Researcher: The site on ArsD, the arsenical resistance operon repressor from Cedecea, mixes greasy side chains with polar groups and exposed backbone. How does a nanobody cover the one without stranding the other away from water?

The target sequence is: MSRIEIYEAAGCCATSSVNVQRSDLQWNADLDWAKQNGIAIQRYNLAKNPASFINNPIVKNVLNDVGSGALPVVLVDGVLAMSGTRPARADLARWANVPFTQDWEQHDAEPRCCTIPRQP

The starting nanobody is: QVQLQESGGGLVQAGGSLRLSCAASGNTSDIFMMGWYRQAPGKEREFVAAIYSFGLTNYADSVKGRFTISRDNAKNTVYLQMNSLKPEDTAVYYCASDLGAYWGQGTQVTVSS

The predicted pose of the binder on its target:
Amino acid sequence: MSRIEIYEAAGCCATSSVNVQRSDLQWNADLDWAKQNGIAIQRYNLAKNPASFINNPIVKNVLNDVGSGALPVVLVDGVLAMSGTRPARADLARWANVPFTQDWEQHDAEPRCCTIPRQP
Amino acid sequence: QVQLQESGGGLVQAGGSLRLSCAASGNTSDIFMMGWYRQAPGKEREFVAAIYSFGLTNYADSVKGRFTISRDNAKNTVYLQMNSLKPEDTAVYYCASDLGAYWGQGTQVTVSS
């Protein structure tokens, strides 16, 4: 199973206490889904884990070339796989060789800080 | 190899301002992060502020809104503008690259009441 590393800026609820975006809630749900499916993801936060960025030449080079828009940076087995966009569940499943079947309809925007109410 | 030289420390009244400078020389293009740390007598060294090579900044909660870190790439110099100084800001301030791969010798800041 491939090793997935994700280098991120700030945490979902720490960026703006008033304006937590729906995409952050979806991202947390995708990471929980990955954990429930045995997909091991190592996450590094720039504010809390600056050493992990400093000690990784691939991550440093992408950030120096592109700037903060390169975040999140995703490495798979130490090789750059994605930058500037959060991976979807299909991406995570593919990298980890985990079966992924999508037999439901999903609506994108779920507006709540750290809470994910579903709407029909 | 990088050498760091701090300047700008001194004695100032509470509520006053100081600007610290950290001039970097040597192979500065390899530096990913420049930061300021401080150490008061009898206390552990603590993080104050950092600036990354791509421009993002980070601050300790105790100095947010009062201190501003900035960089002049043409001079290879990082600045710490310290406003609204308090006696608890009294410390030796150290410039560091990449979480302490290189350190300056420190500059004393003393804030009197």

Modeller: We can follow that swap by swap, numbering each chain sequentially rather than by an antibody scheme. All structures and binding changes here are computed, not measured in the lab.

Researcher: The first trial is S53→Y + F54→N, in CDR2. Binder S53 hydrogen-bonds to target N64, and binder F54 lies against target L46, L63, G67 and S68. Is this variant a poorer binder than the start?

Modeller: Yes, it is predicted to be poorer, with no reliable placement on the target. Losing a hydrophobic ring or crowding a small hydrogen-bonding position could each explain that.

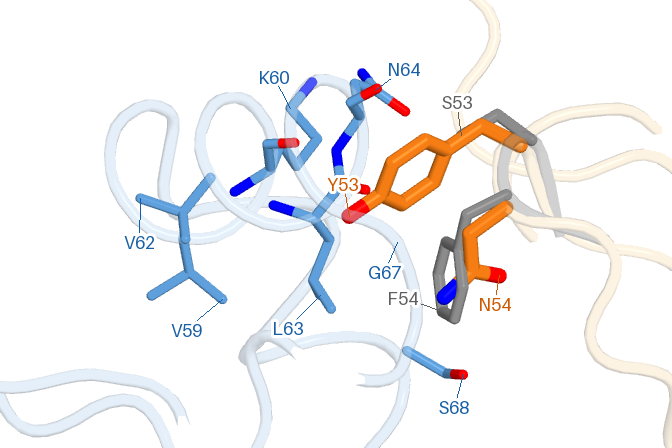
S53→Y + F54→N laid onto the earlier pose near target L63, N64, G67 and S68, with old side chains gray, new ones orange and target residues blue. Each close-up shows one of several predicted models, with close polar atoms joined by dashes; some don't hold up in repeat predictions, and the text doesn't count them.

Researcher: Back on the starting design, binder M33 in CDR1 and D98 in CDR3 both touch target I54. Would you expect M33→V + D98→M to destabilise the complex?

Modeller: Yes, it is likely destabilised, and no dependable pose emerges. Valine has less reach and methionine removes a charge, but their effects can't be separated.

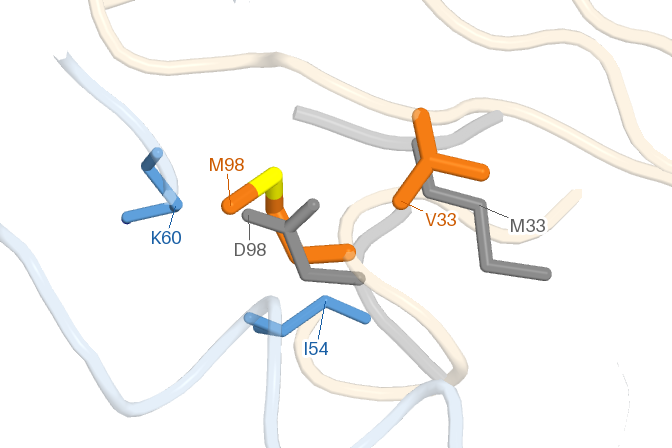
M33→V + D98→M laid onto the earlier pose, with target I54 and K60.

Researcher: In CDR2, binder Y52 rests on target L46, which binder L56 only grazes. Is Y52→F + L56→F something I'd regret ordering, binding-wise?

Modeller: No, predicted binding improves, and both swaps carry forward. F52 touches target L46 and P50, and F56 settles against L46. Binder N58 gains a hydrogen bond to the backbone of target A47, while binder L99 loses target P50. Fuller coverage of L46 may help, though neither swap is tested alone here.

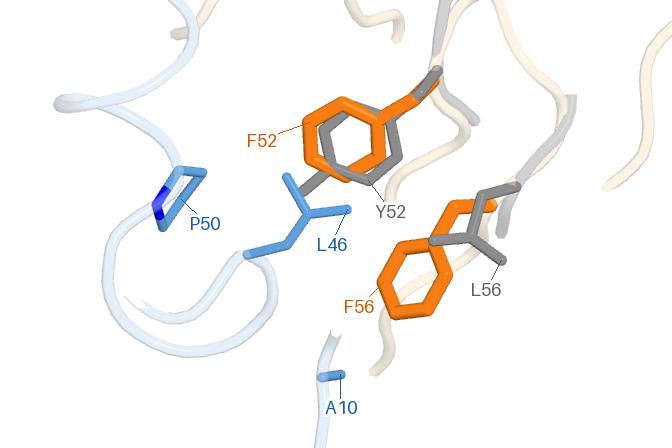
Y52→F + L56→F beside target A10, L46 and P50.

Researcher: Next is F32→L + N58→I. Binder F32 in CDR1 contacts target F53, I54, K60 and L63, and N58 in CDR2 touches A47 and has that backbone bond. Is this a poorer binder than the best design so far?

Modeller: No, it is predicted to be better, so both stay. L32 meets target I54, K60, L63 and N64, and I58 meets P50. Binder D30 now hydrogen-bonds through backbone to target K60 and N64, and binder D98 forms a salt bridge with K60, although binder S53 loses its bond to N64. The pair may let the loops seat more closely.

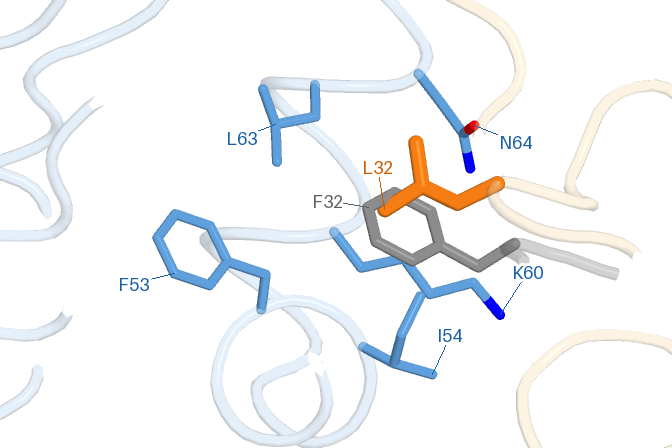
F32→L among target F53, I54, K60, L63 and N64.

Researcher: Binder F56 now lies against target A10, L46 and A47. Would you expect F56→W to destabilise the complex?

Modeller: Yes, the prediction is much worse. The pose shifts, putting W56 against target A9, L46, S68 and L71. Binder L32 loses target I54, F52 loses P50, and F54 loses L46. The larger indole probably can't fit without displacing its neighbours.

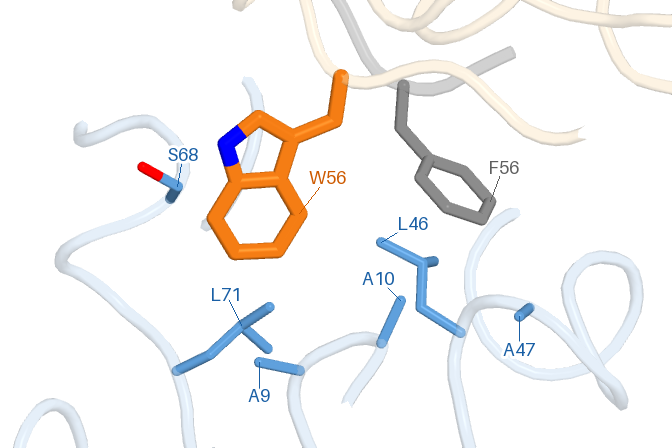
F56→W with target A9, A10, L46, A47, S68 and L71.

Researcher: Binder F54 still covers target L46, L63, G67 and S68. Would I regret ordering F54→S?

Modeller: Probably, since predicted binding falls sharply and no convincing pose remains. Serine is presumably too small and polar to cover the two leucines.

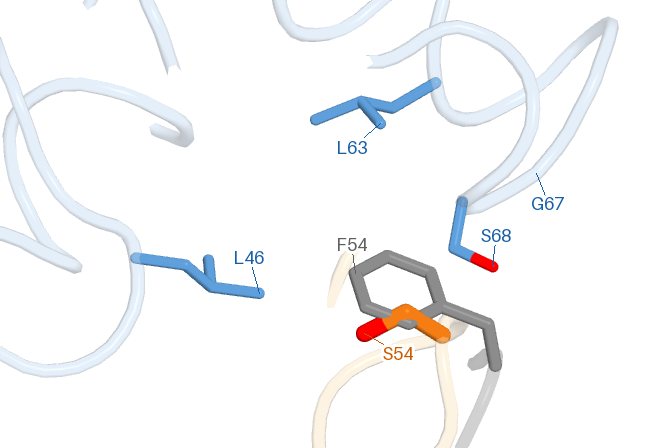
F54→S laid onto the earlier pose, with target L46, L63, G67 and S68.

Researcher: Binder A101, in CDR3, makes no consistent contact with the target. Is the A101→D variant a poorer binder?

Modeller: No, it is modelled as better and becomes the best design so far. D101 only brushes target K60, and binder L32 loses target I54. An extra negative charge near the lysine may help, but the contacts don't really explain the gain.

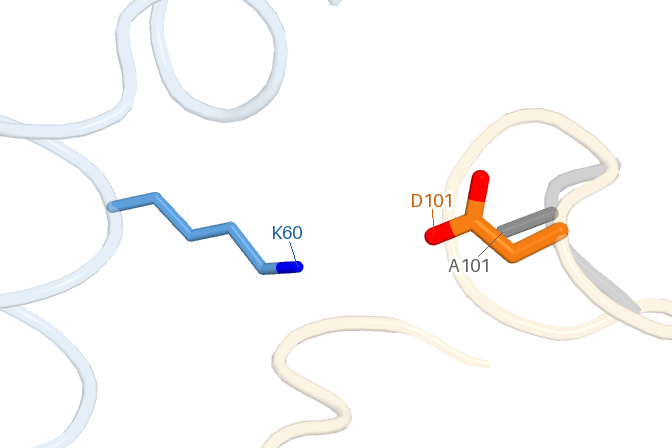
A101→D near target K60.

Researcher: Binder F56 sits on target A10, L46 and A47, while binder D98 touches I54 and pairs with K60. Would F56→L + D98→Y destabilise the complex?

Modeller: Yes, it is likely destabilised by a wide margin, with no trustworthy pose. The pair removes both the ring at 56 and the charge at 98, and either could be responsible.

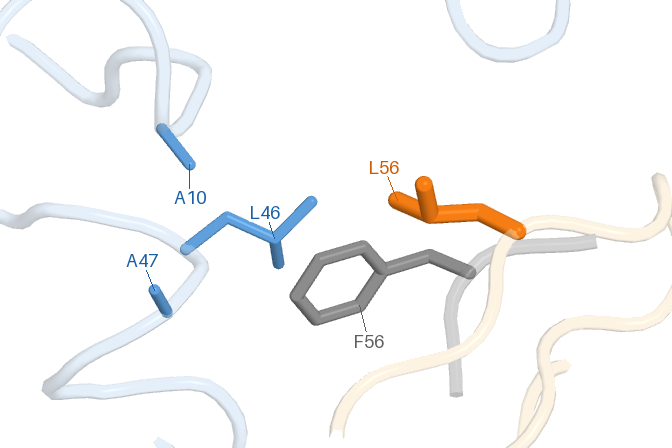
F56→L beside target A10, L46 and A47.

Researcher: What about F54→R, replacing the binder's ring over target L46, L63, G67 and S68? Would I regret that order?

Modeller: Probably, as predicted binding is far worse. The nanobody adopts a different pose, where R54 touches target N64 and makes a backbone hydrogen bond with it. Arginine has bulk, but its charged tip likely suits the leucine patch poorly.

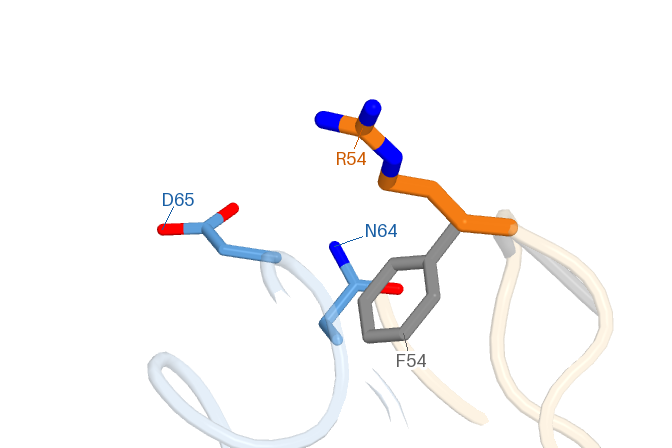
F54→R with the old binder laid onto the new pose, near target N64 and D65.

Researcher: L32→F + F56→L restores two starting residues. Binder L32 currently touches target K60, L63 and N64, and F56 touches A10, L46 and A47. Is this a poorer binder?

Modeller: Yes, far poorer in the prediction, and it can't be placed with confidence. This fits the idea that leucine at 32, the ring at 56, or both contribute to the earlier gains.

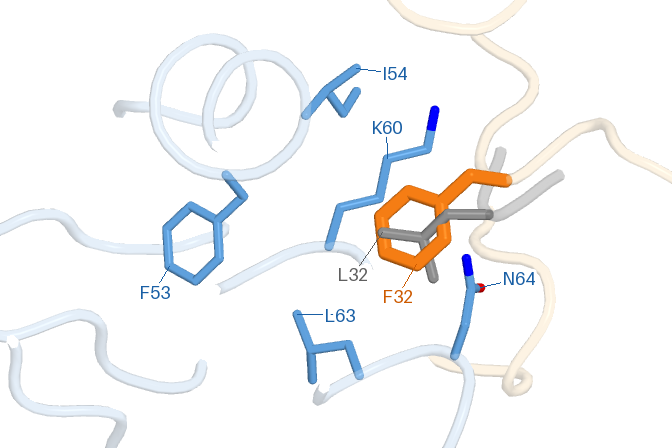
L32→F among target F53, I54, K60, L63 and N64.

Researcher: Binder D30 in CDR1 has backbone hydrogen bonds with target K60 and N64, and F56 has the same partners as before. Would you expect D30→K + F56→M to destabilise the complex?

Modeller: Yes, a large loss of stability is predicted. K30 keeps only the bond to N64, M56 touches only L46, and binder F52 loses target P50 and I54. A positive charge near K60 may be unwelcome, or flexible methionine may be a poor substitute for a flat ring.

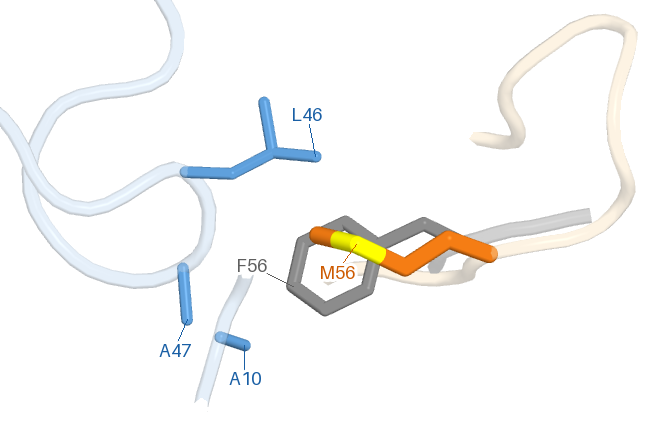
F56→M beside target A10, L46 and A47.

Researcher: Binder S29 in CDR1 just skims target N64, and F56 again starts on A10, L46 and A47. Is S29→E + F56→Y something I'd regret ordering?

Modeller: Not really, as predicted binding is about unchanged, though neither swap is kept. E29 still only skims N64, and Y56 holds A10 and L46. Position 29 seems peripheral, and tyrosine preserves the ring size, which probably explains why it is tolerated.

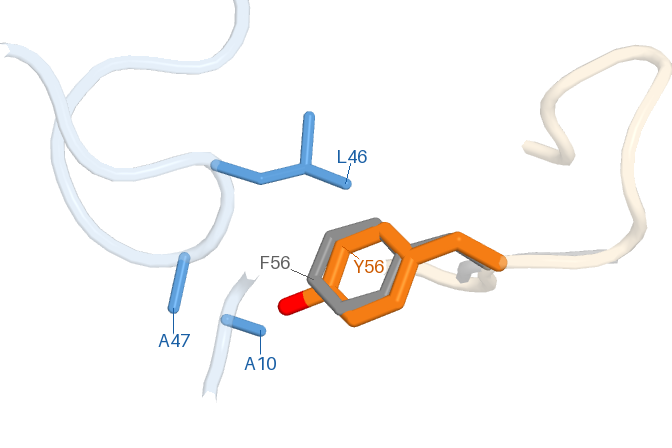
F56→Y beside target A10, L46 and A47.

Researcher: Take D98→F alone, where the binder's aspartate touches target I54 and forms the salt bridge with K60. Is that a poorer binder?

Modeller: Yes, it is predicted to be much poorer, with no credible pose. Methionine and tyrosine here also appear in losing pairs. Despite the nearby isoleucine, this position seems to need a compact acid facing the lysine.

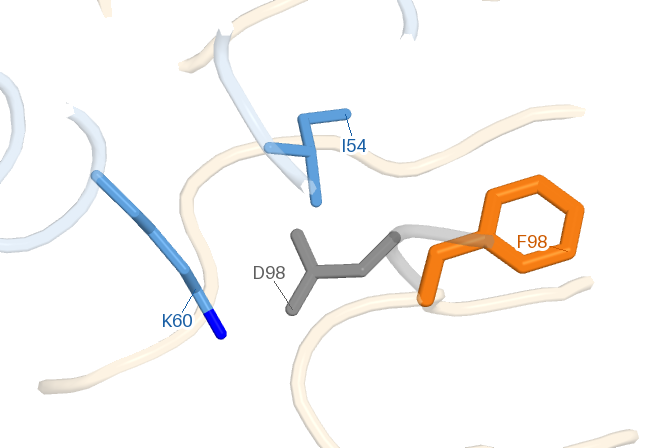
D98→F laid onto the earlier pose, with target I54 and K60.

Researcher: Binder F52 touches target L46, P50 and I54. Would you expect F52→Y, restoring the starting residue, to destabilise the complex?

Modeller: No, the complex is likely stabilised, and this becomes the best design so far. Y52 rests on L46 and hydrogen-bonds to its backbone. Binder L32 gains target F53, M33 gains P50, and I58 gains A47. The added hydroxyl plausibly anchors the ring. It also suggests that L56→F drives the earlier paired gain, though the surroundings have changed since.

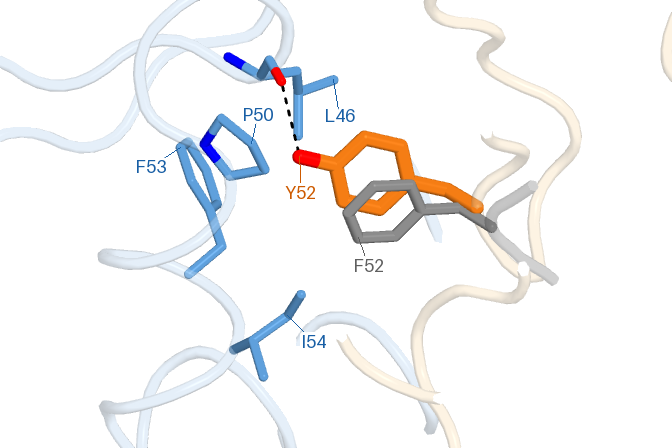
F52→Y with target L46, P50, F53 and I54.

Researcher: Binder L32 now nestles against target F53, K60 and L63. Would I regret ordering L32→R?

Modeller: Probably, because predicted binding drops steeply and the pose becomes uncertain. Arginine would put a positive charge among hydrophobic side chains and next to a lysine, both likely to be costly.

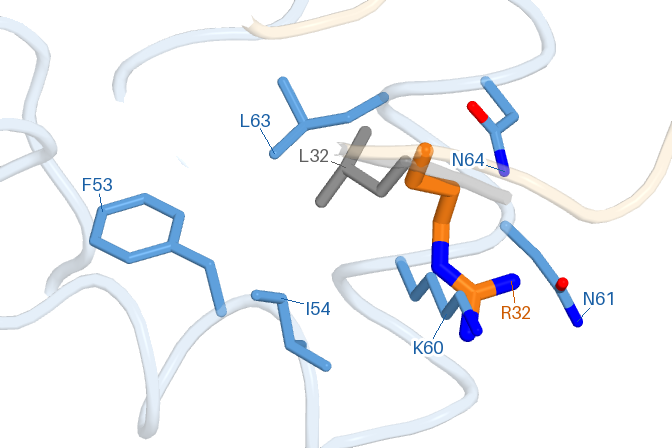
L32→R laid onto the earlier pose, with target F53, I54, K60, N61, L63 and N64.

Researcher: Binder Y52 has its contact and backbone bond with target L46, and L99 in CDR3 covers target P50, A51 and I54. Is Y52→R + L99→E a poorer binder?

Modeller: Yes, far poorer by prediction, with no reliable pose. Both swaps bring charge to largely nonpolar surface, a plausible cause, though the blame can't be divided.

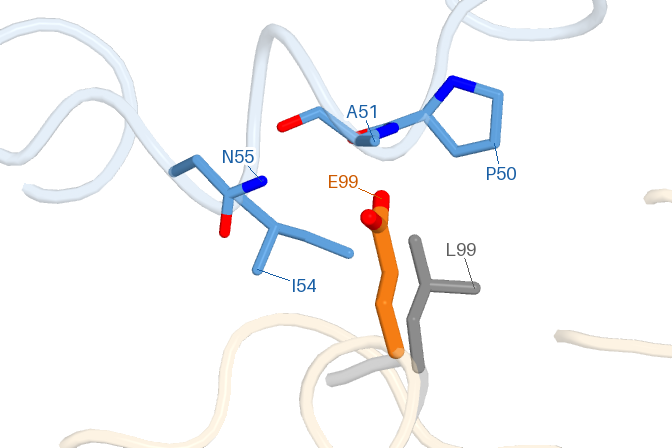
L99→E laid onto the earlier pose, with target P50, A51, I54 and N55.

Researcher: With D101 and Y52 now in place, binder F54 still lies on target L46, L63, G67 and S68. Would F54→S destabilise this complex?

Modeller: Yes, it is again predicted to be far less stable, and no dependable pose appears. The gains elsewhere apparently can't make up for the missing ring.

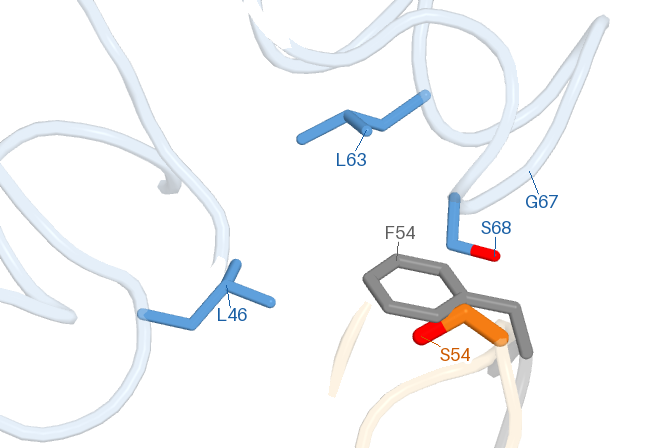
F54→S laid onto the earlier pose, with target L46, L63, G67 and S68.

Researcher: Which design is best overall?

Modeller: The one from the F52→Y trial, whose net changes from the start are F32→L + L56→F + N58→I + A101→D. It is predicted to bind far better than the start, with a confidently modelled interface.

Its sequence is: QVQLQESGGGLVQAGGSLRLSCAASGNTSDILMMGWYRQAPGKEREFVAAIYSFGFTIYADSVKGRFTISRDNAKNTVYLQMNSLKPEDTAVYYCASDLGDYWGQGTQVTVSS

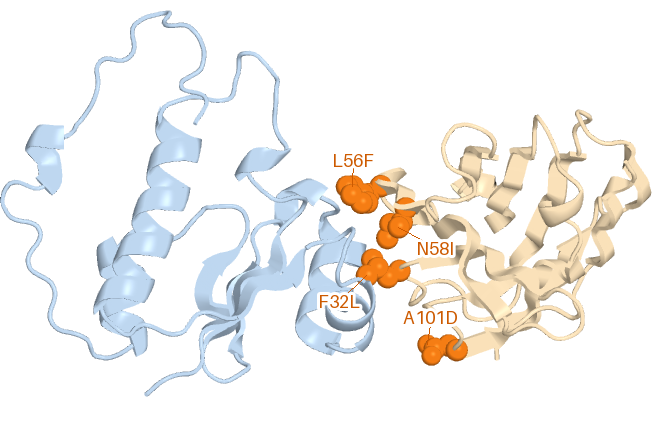
The whole final complex, with the target pale blue, the binder pale orange and side chains that differ from the start as orange spheres.

Researcher: So what does this target want from a binder?

Modeller: The predictions favor a cluster of CDR2 rings around target L46. That means phenylalanine at binder 54, reaching across to L63, tyrosine at 52 for the backbone hydrogen bond, and phenylalanine at 56, where tyrosine also appears tolerated. Binder L32, M33, I58 and L99 extend the hydrophobic cover over target A47, P50, A51, F53, I54 and L63, though their individual contributions are less certain.

On the polar side, they favor aspartate at binder 98 to pair with target K60, and another nearby at 101. In the final model, binder D30 makes a backbone hydrogen bond with K60, and S53 again bonds to target N64.

They argue against small polar or charged residues at binder 54, arginine at 32, tryptophan at 56, and a hydrophobic ring in place of the acid at 98. Leucine or methionine at 56 and charges at 52 and 99 also look risky, although that evidence comes only from paired swaps.